Student: One residue stands out at this site: an arginine on the target, which the starting binder meets with an aspartate. The target is the IrrE N-terminal-like domain-containing protein from Actinomycetes, and the binder is a 69-residue minibinder.
Target: MGGIDYAPDEREEVAMSGSPLLGMTVGQIREKARADAARVLRETWGSPPAVPVQPVNIARALGLGVFSAELGDDAWGMLIGSSAGVDIYLDRDQPTNRFRFSCAHEIGHFVHRDADIEADQAFVDKRSDAGHGRADEIFANEFAASLLMPEAHFVSAVRAGEDNYDLAQRFDVSLQAVQLRRHHLNL
Starting binder: MKRKTKKFRLDLDLDDSLEEVESNADRFIEAIKVLYKFYSPNATVTVYGYAVSSNEDNKAVEVYVVIEE

Backbone model:
């Protein structure tokens, strides 16, 4: 990522044919992800949402299994539908804050499919080559950030003068996650 | 035709019952098969079995797989 100005990227359409996000710009995808995260927090966690948010608890409230596993080369996580239900498998060798983000990311993949997951479906997150379309990954990342760092709470803390280290501690996320959220919210 | 042997690990709760272990292992085996549909759709995936390992601190399932392309 070489540019400083992220606003022009918000107008690009990136969804592939057959995607629920088809026809949406990057900005629209991020807006949908923020709205969906707020809805999921209200439905499964509370209003206003307590922080730090516990994504494993939220996944389970949505009926998803969550498992730690060794997934092989370059896989961080996957979301699998089977006759037994929908499960999240996450790479076991992640630090706790990364594991939490990975969990929230997989919830995002579940949510944007809008209960469209059937048996023998999979969404796999591979480090070297994303197994999902670009739109899906944009959605899932923005969803994860919004779930773990609820917007109203995050904005209030920034305006109260908390630095990035305070914010990372408050929400139990990485410094990078804080920096990126500030960037995407123009804070 | 290439042939690879791989092992996959699933972490379990120490207090999982035998039924829970078997259910979680079966779900994990299905997940591995779906994983290979994405990476190697022309591959044949054969699960030769799994082993449960347990000690004081952890319990896990290890699944043994042969992949042929």
């Amino acid at each position: 990522m070489g540019g400083i100005d992220y606003a022009p990227d918000e107008r690009e359409e990136v969804a592939m044919s057959g995607s629920p996000l088809l026809g949406m710009t990057v900005g629209q995808i991020r807006e949908k992800a923020r709205a969906d995260a707020a809805r999921v927090l209200r439905e499964t966690w509370g209003s206003p949402p307590a922080v730090p948010v516990q994504p494993v608890n939220i996944a389970r409230a949505l009926g998803l299994g969550v498992f730690s596993a060794e997934l092989g080369d370059d896989a961080w996580g996957m979301l699998i539908g089977s006759s037994a239900g929908v499960d999240i498998y996450l790479d076991r060798d992640q630090p706790t804050n990364r594991f939490r983000f990975s969990c929230a990311h997989e919830i995002g993949h579940f949510v944007h499919r809008d209960a469209d997951i059937e048996a023998d479906q999979a969404f796999v997150d591979k480090r070297s080559d994303a197994g999902h379309g670009r739109a899906d990954e944009i959605f899932a990342n923005e969803f994860a950030a919004s779930l773990l760092m609820p917007e109203a709470h995050f904005v209030s803390a920034v305006r109260a003068g908390e630095d990035n280290y305070d914010l990372a501690q408050r929400f139990d996320v990485s410094l990078q996650a804080v920096q990126l959220r500030r960037h995407h919210l123009n804070l | 035709m290439k042939r690879k042997t791989k092992k996959f690990r699933l972490d379990l709760d120490l207090d999982d019952s035998l039924e829970e272990v078997e259910s979680n292992a079966d779900r994990f085996i299905e997940a591995i098969k779906v994983l290979y549909k994405f990476y190697s759709p022309n591959a044949t995936v054969t699960v030769y079995g799994y082993a449960v390992s347990s000690n004081e601190d952890n319990k896990a399932v290890e699944v043994y797989v042969v992949i042929e392309e």

Tutor: That arginine is the target's R92, and the binder's D11 forms a salt bridge with it. D11 lies on strand 1, whose backbone also pairs with the target's S68 and E70. Helix 1 lies over the target's I80, Y89 and V124, with R27 in a salt bridge to the target's D87. The structures and the binding outcomes here are all computed estimates; nothing has been measured.

Student: Take the variant with F8L on strand 1 and F28L, V34P and L35V on helix 1. How does it do?

Tutor: It is expected to reduce affinity sharply, so the template stays. On the template, F28 covers the target's A69 and Y89, V34 meets I80, D120 and A122, and L35 rests on M78, while F8 has only slight contact. The variant has no reliable modelled placement, so no new contacts can be read. Proline tends to break helices, which may contribute, but the four substitutions can't be separated.

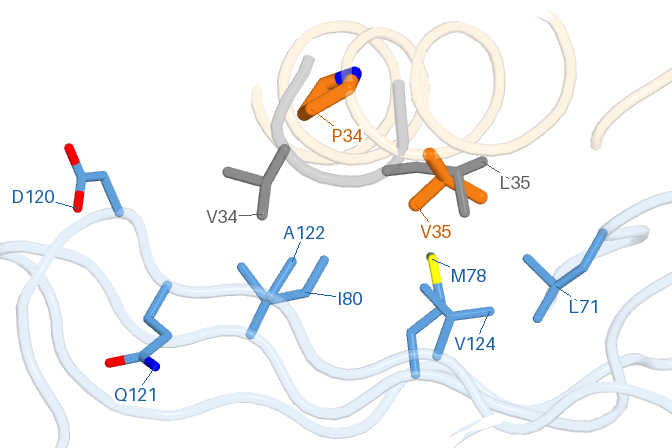
V34P and L35V near target residues M78, I80, D120 and V124, with the old side chain gray, the new one orange and the target's residues blue. These views use one predicted model apiece and draw its polar contacts as dashes; some don't hold up in repeat predictions, and the text doesn't count them.

Student: What about F8L, R9A and L10Y on the strand, with V34S on the helix?

Tutor: Predicted to weaken binding; the template is unchanged. A9 keeps the backbone pairing with the target's E70 but loses R9's contact with R92. Y10 still touches F67, trading Y89 for A69, and L8 rests on L71. S34 hydrogen-bonds to the backbone of G81 and touches S82, giving up I80, D120 and A122. Swapping a greasy side chain for a polar one may cost something there, though any of the four could be responsible.

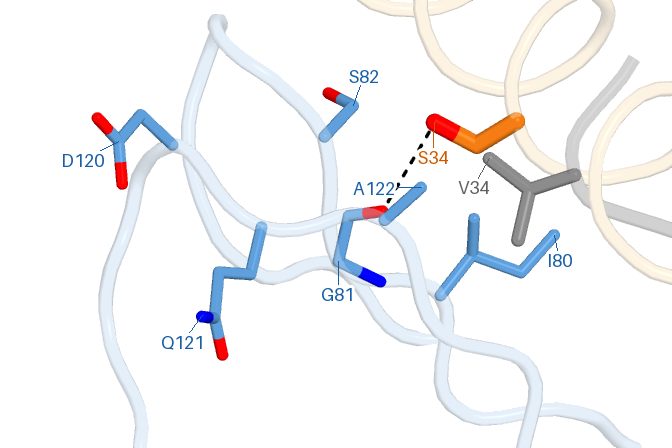
V34S near target residues I80, G81, S82, D120 and A122.

Student: Now D11N on the strand and R27Y on the helix?

Tutor: The predicted effect is strongly negative, and neither is kept. D11 has its salt bridge with the target's R92 and hydrogen bonds to S68; R27 has its salt bridge with D87 and a hydrogen bond to the backbone of A84. The new pair gets no trustworthy pose. Neither replacement carries the original charge, a likely part of the problem.

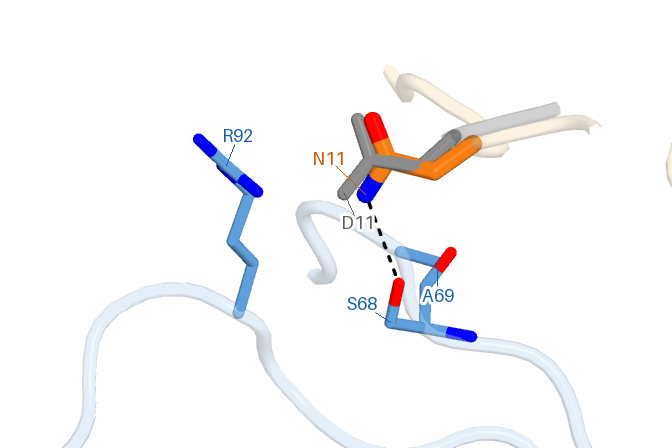
D11N near target residues S68, A69 and R92.

Student: And F8Y and D11Q on the strand, with N24V and K37Y on the helix?

Tutor: The modelled interface deteriorates, so the template stands. Q11 keeps the backbone pairing with the target's S68, but only a hydrogen bond to R92 replaces the salt bridge, and R9 loses its contact with R92. V24 still touches F67, Y8 meets E70 and L71 as lightly as F8 did, and Y37 loses a slight contact with D120. The missing charge at 11 is a plausible cause, not an isolated one.

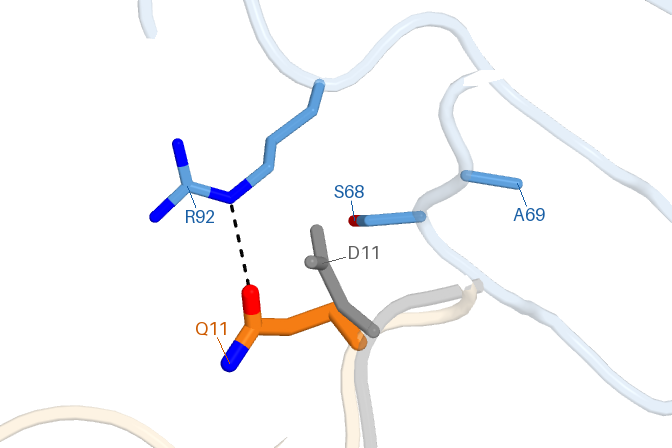
D11Q near target residues S68, A69 and R92.

Student: Suppose the charge stays: R27K, together with L35A, both on the helix?

Tutor: Predicted binding is essentially unchanged, and the template is retained. K27 keeps the salt bridge with the target's D87 and the contact with A84, adds F67, and loses the hydrogen bond to A84's backbone. A35 has only slight contact with M78 and V124. Keeping the positive charge may help this pair hold level.

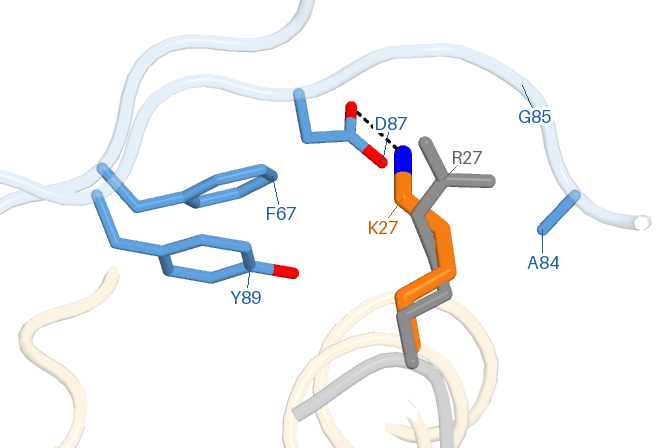
R27K near target residues F67, A84, D87 and Y89.

Student: What happens with R9Q and D11A on the strand, plus A31G and L35N on the helix?

Tutor: This variant is expected to reduce affinity by a wide margin; nothing carries forward. The template has R9 beside the target's E70 and R92, D11 bound to S68 and R92, A31 against I80 and Y89, and L35 on M78. No dependable pose replaces that. Alanine can't offer R92 a negative charge, which may matter, but four changes are mixed.

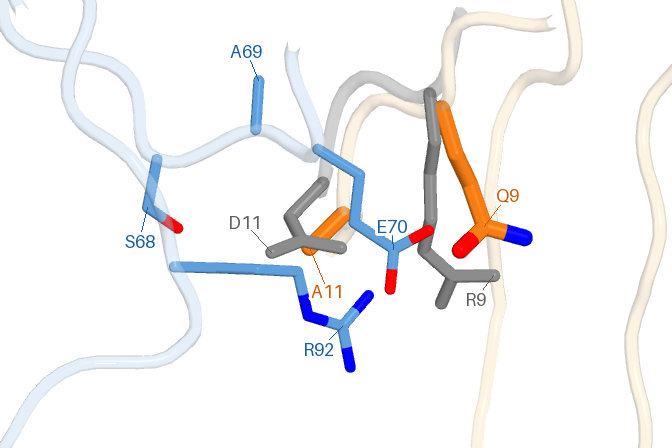
R9Q and D11A near target residues S68, A69, E70 and R92.

Student: Next, L10M on the strand and Y39F on the helix?

Tutor: Together they are predicted to strengthen binding, and both join the template. M10 keeps L10's contacts with the target's F67 and Y89 and adds A69. F39 keeps V124 and K126 and adds D74 and A75. Losing the tyrosine's hydroxyl makes position 39 greasier, which may suit this patch, but the pair doesn't show which substitution helps.

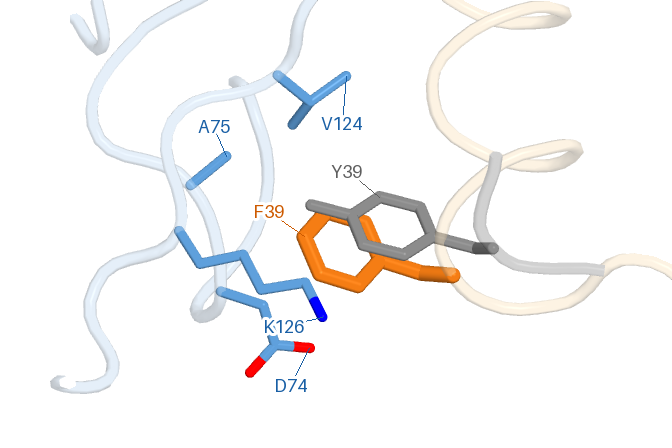
Y39F near target residues D74, A75, V124 and K126.

Student: On that new template, how do R9E and D11S on the strand fare with N24V and F38W on the helix?

Tutor: The predicted effect is negative, and the template holds. E9 gains a salt bridge with the target's R92 but sits close to the like-charged E70. S11 keeps only the backbone pairing with S68, losing D11's salt bridge with R92. V24 still touches F67, and W38 keeps V124 and K126 while adding the target's R11. Perhaps the charge gained at 9 doesn't make up for the one lost at 11.

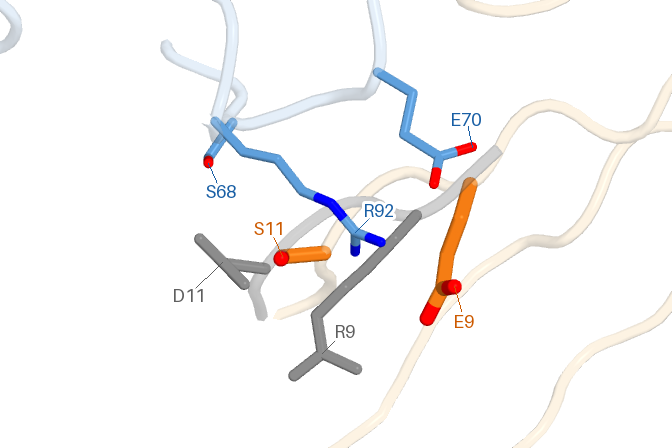
R9E and D11S near target residues S68, E70 and R92.

Student: What if M10L restores the original strand residue and F39 stays?

Tutor: The modelled interface improves, so L10 returns to the template. L10 touches the target's F67 and Y89 but not A69. Elsewhere, F28's backbone gains a hydrogen bond to Y89, and A31 and V34 reach M78. The contacts only partly explain the gain. The template now differs from the start by Y39F alone, so that substitution earns credit by itself.

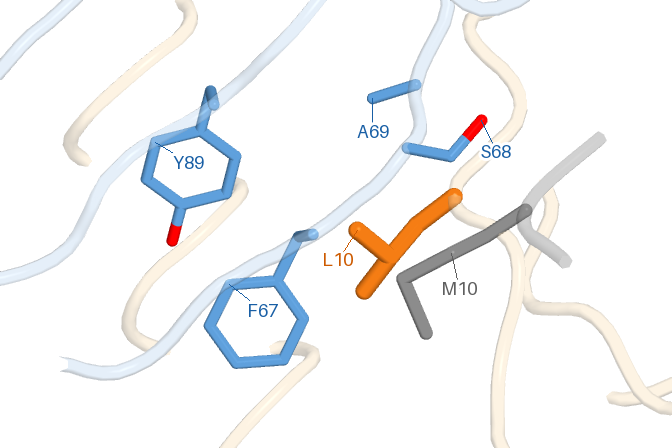
M10L near target residues F67, S68, A69 and Y89.

Student: Does V34I, alone on the helix, add useful grease?

Tutor: No, it is predicted to weaken binding, and V34 stays. I34 still touches the target's I80 but loses M78. A31 also loses M78, and D13 loses its salt bridge with the target's R60. The extra bulk may be a poor fit here.

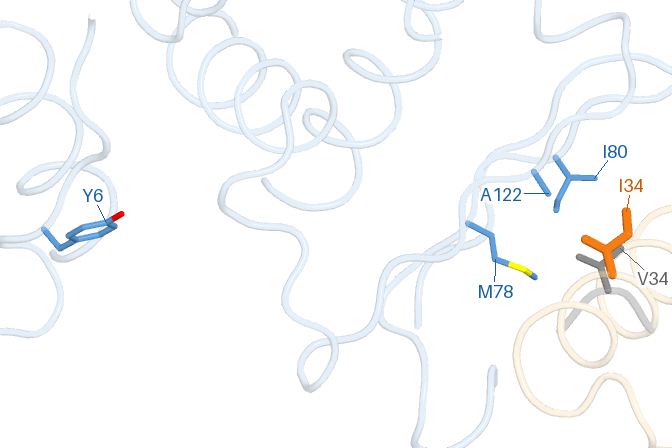
V34I near target residues M78, I80 and A122.

Student: Then four helix substitutions: R27Q, F28S, E30Y and L35I?

Tutor: A large loss of affinity is expected, and none is adopted. The template's R27 pairs with the target's D87, F28 covers A69 and Y89, and L35 touches L71, M78 and V124; E30 has no steady contact. The variant's pose is too uncertain to read. Serine can't replace phenylalanine's broad aromatic surface, one possible reason among several.

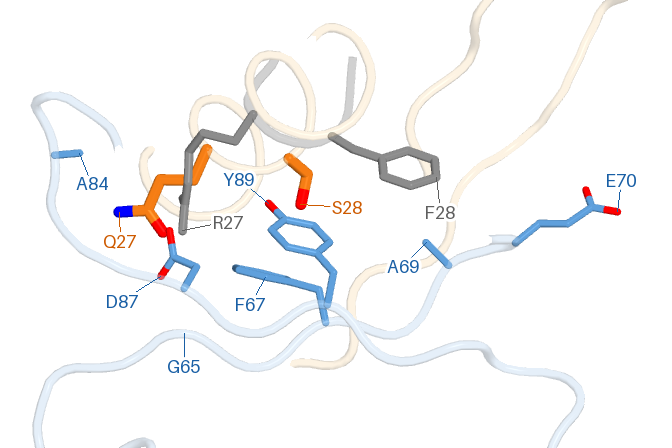
R27Q and F28S near target residues F67, A69, A84, D87 and Y89.

Student: How about N24Y with L35R, both on the helix?

Tutor: Binding is predicted to weaken greatly; the template remains. Y24 still touches the target's F67. R35 hydrogen-bonds to the backbone of L71 and touches M78, but L35's contact with V124 goes. F28 also loses its backbone hydrogen bond to Y89. A charge in a greasy spot may be costly, though N24Y could share the blame.

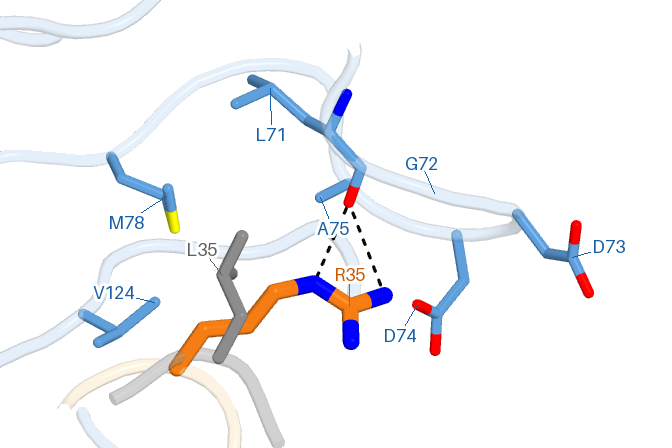
L35R, from the variant with N24Y, near target residues L71, G72, D73, M78 and V124.

Student: Then L35R alone should settle that?

Tutor: It does for this template: the predicted effect is again strongly negative, and L35 stays. R35 even gains a salt bridge with the target's D73, alongside its hydrogen bond to L71's backbone and contact with M78. It still loses V124, and D13's salt bridge with R60 goes too. The new polar contacts apparently don't repay the lost greasy ones.

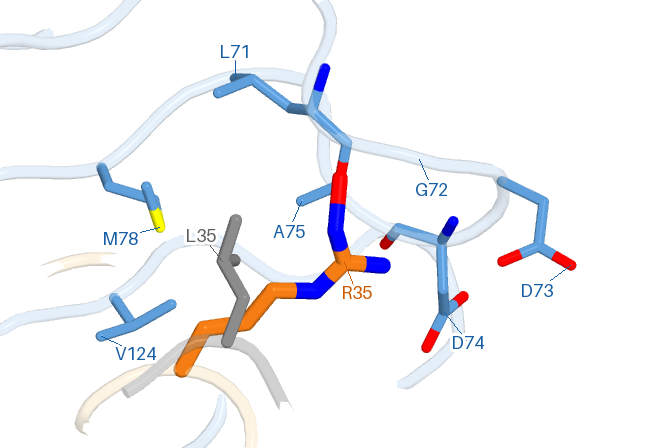
L35R alone near target residues L71, G72, D73, M78 and V124.

Student: And D13R in the loop, with V34I, K37I and F39N on the helix?

Tutor: Affinity is expected to fall steeply, so all four are dropped. R13 loses the salt bridge with the target's R60. I34 touches I80, D120 and A122 but not M78. N39 has no steady contact, where F39 meets D74, A75, V124 and K126; position 37 has none before or after. Losing the aromatic at 39 may hurt, but its share is unknown.

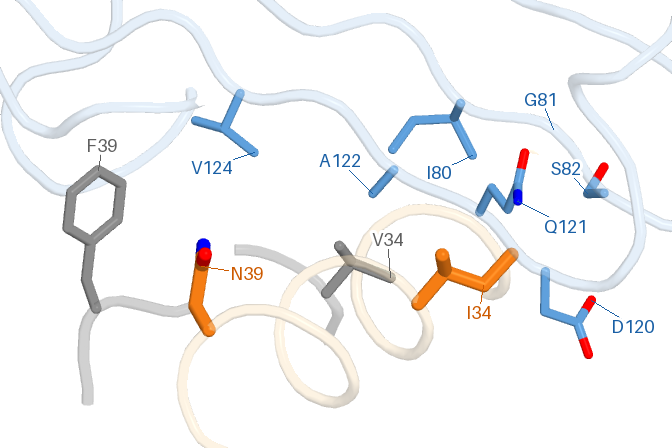
V34I and F39N near target residues I80, D120, A122 and V124.

Student: What of R9K and L10W on the strand, with R27N and A31V on the helix?

Tutor: The modelled interface deteriorates badly, and the template is kept. There, R9 meets the target's E70 and R92, L10 touches F67 and Y89, R27 pairs with D87, and A31 lies against M78 and Y89. No believable pose shows what replaces them. Added bulk at 10 and 31 may be hard to fit, but that is a guess.

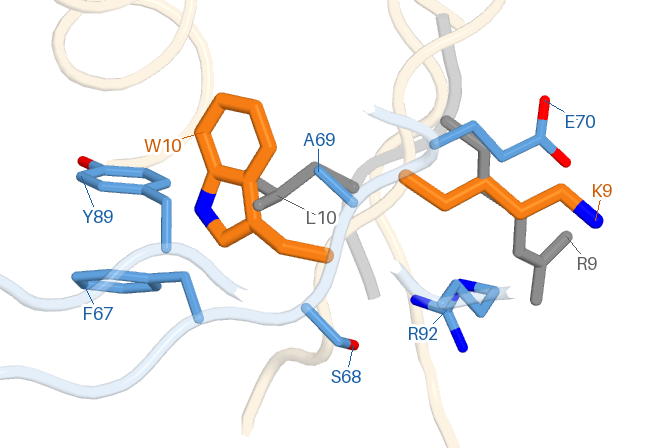
R9K and L10W near target residues F67, A69, E70, Y89 and R92.

Student: Now K6I on strand 1, L35R and F38H on the helix, and Y50V on strand 2?

Tutor: This combination is predicted to strengthen binding, and all four enter the template. The binder shifts on the target. R35 hydrogen-bonds to the backbone of L71 and G72 and touches V124, though it lies near the like-charged K126. H38 leaves V124 and K126, hydrogen-bonding to D120's backbone and touching Q121 and A122. I6 makes slight contact with G72 and D73, while position 50 has no steady contact before or after. K4 and K7 gain salt bridges with D73 and E70. These polar contacts may explain the gain, but no single substitution can claim it.

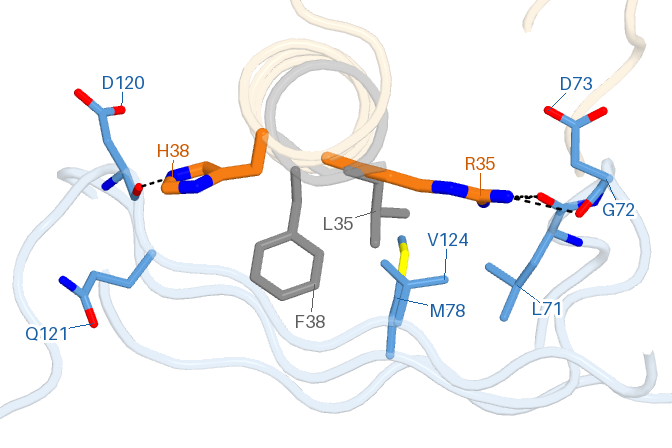
L35R and F38H near target residues L71, G72, D73, D120 and V124, with the old binder laid onto the new pose.

Student: So which design ends up best?

Tutor: This last one, carrying K6I, L35R, F38H, Y39F and Y50V, is predicted to bind far more strongly than the start.
Best design: MKRKTIKFRLDLDLDDSLEEVESNADRFIEAIKVRYKHFSPNATVTVYGVAVSSNEDNKAVEVYVVIEE

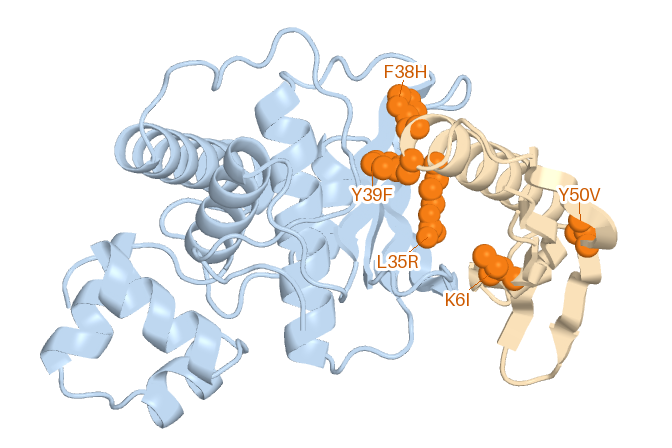
The whole complex, target pale blue and binder pale orange, with the side chains that differ from the start as orange spheres.

Student: What does this target want from a binder, then?

Tutor: The predictions favor an acid at 11 to face the target's R92: asparagine, glutamine, alanine and serine all appear in weaker variants, though never alone. They favor a positive charge at 27 for D87; lysine holds level in its pair, while uncharged replacements appear only in losing groups. Leucine at 10 suits F67 and Y89 better than methionine, and phenylalanine at 28 covers A69 and Y89, though its replacements were never tested alone. Valine at 34 is preferred over isoleucine beside I80. At 39, phenylalanine beats tyrosine near V124. Position 35 depends on context: arginine hurts badly by itself, yet belongs to the best design once the binder shifts. So the predictions advise against dropping the charges at 11 and 27, enlarging 34, or judging arginine at 35 apart from its surroundings.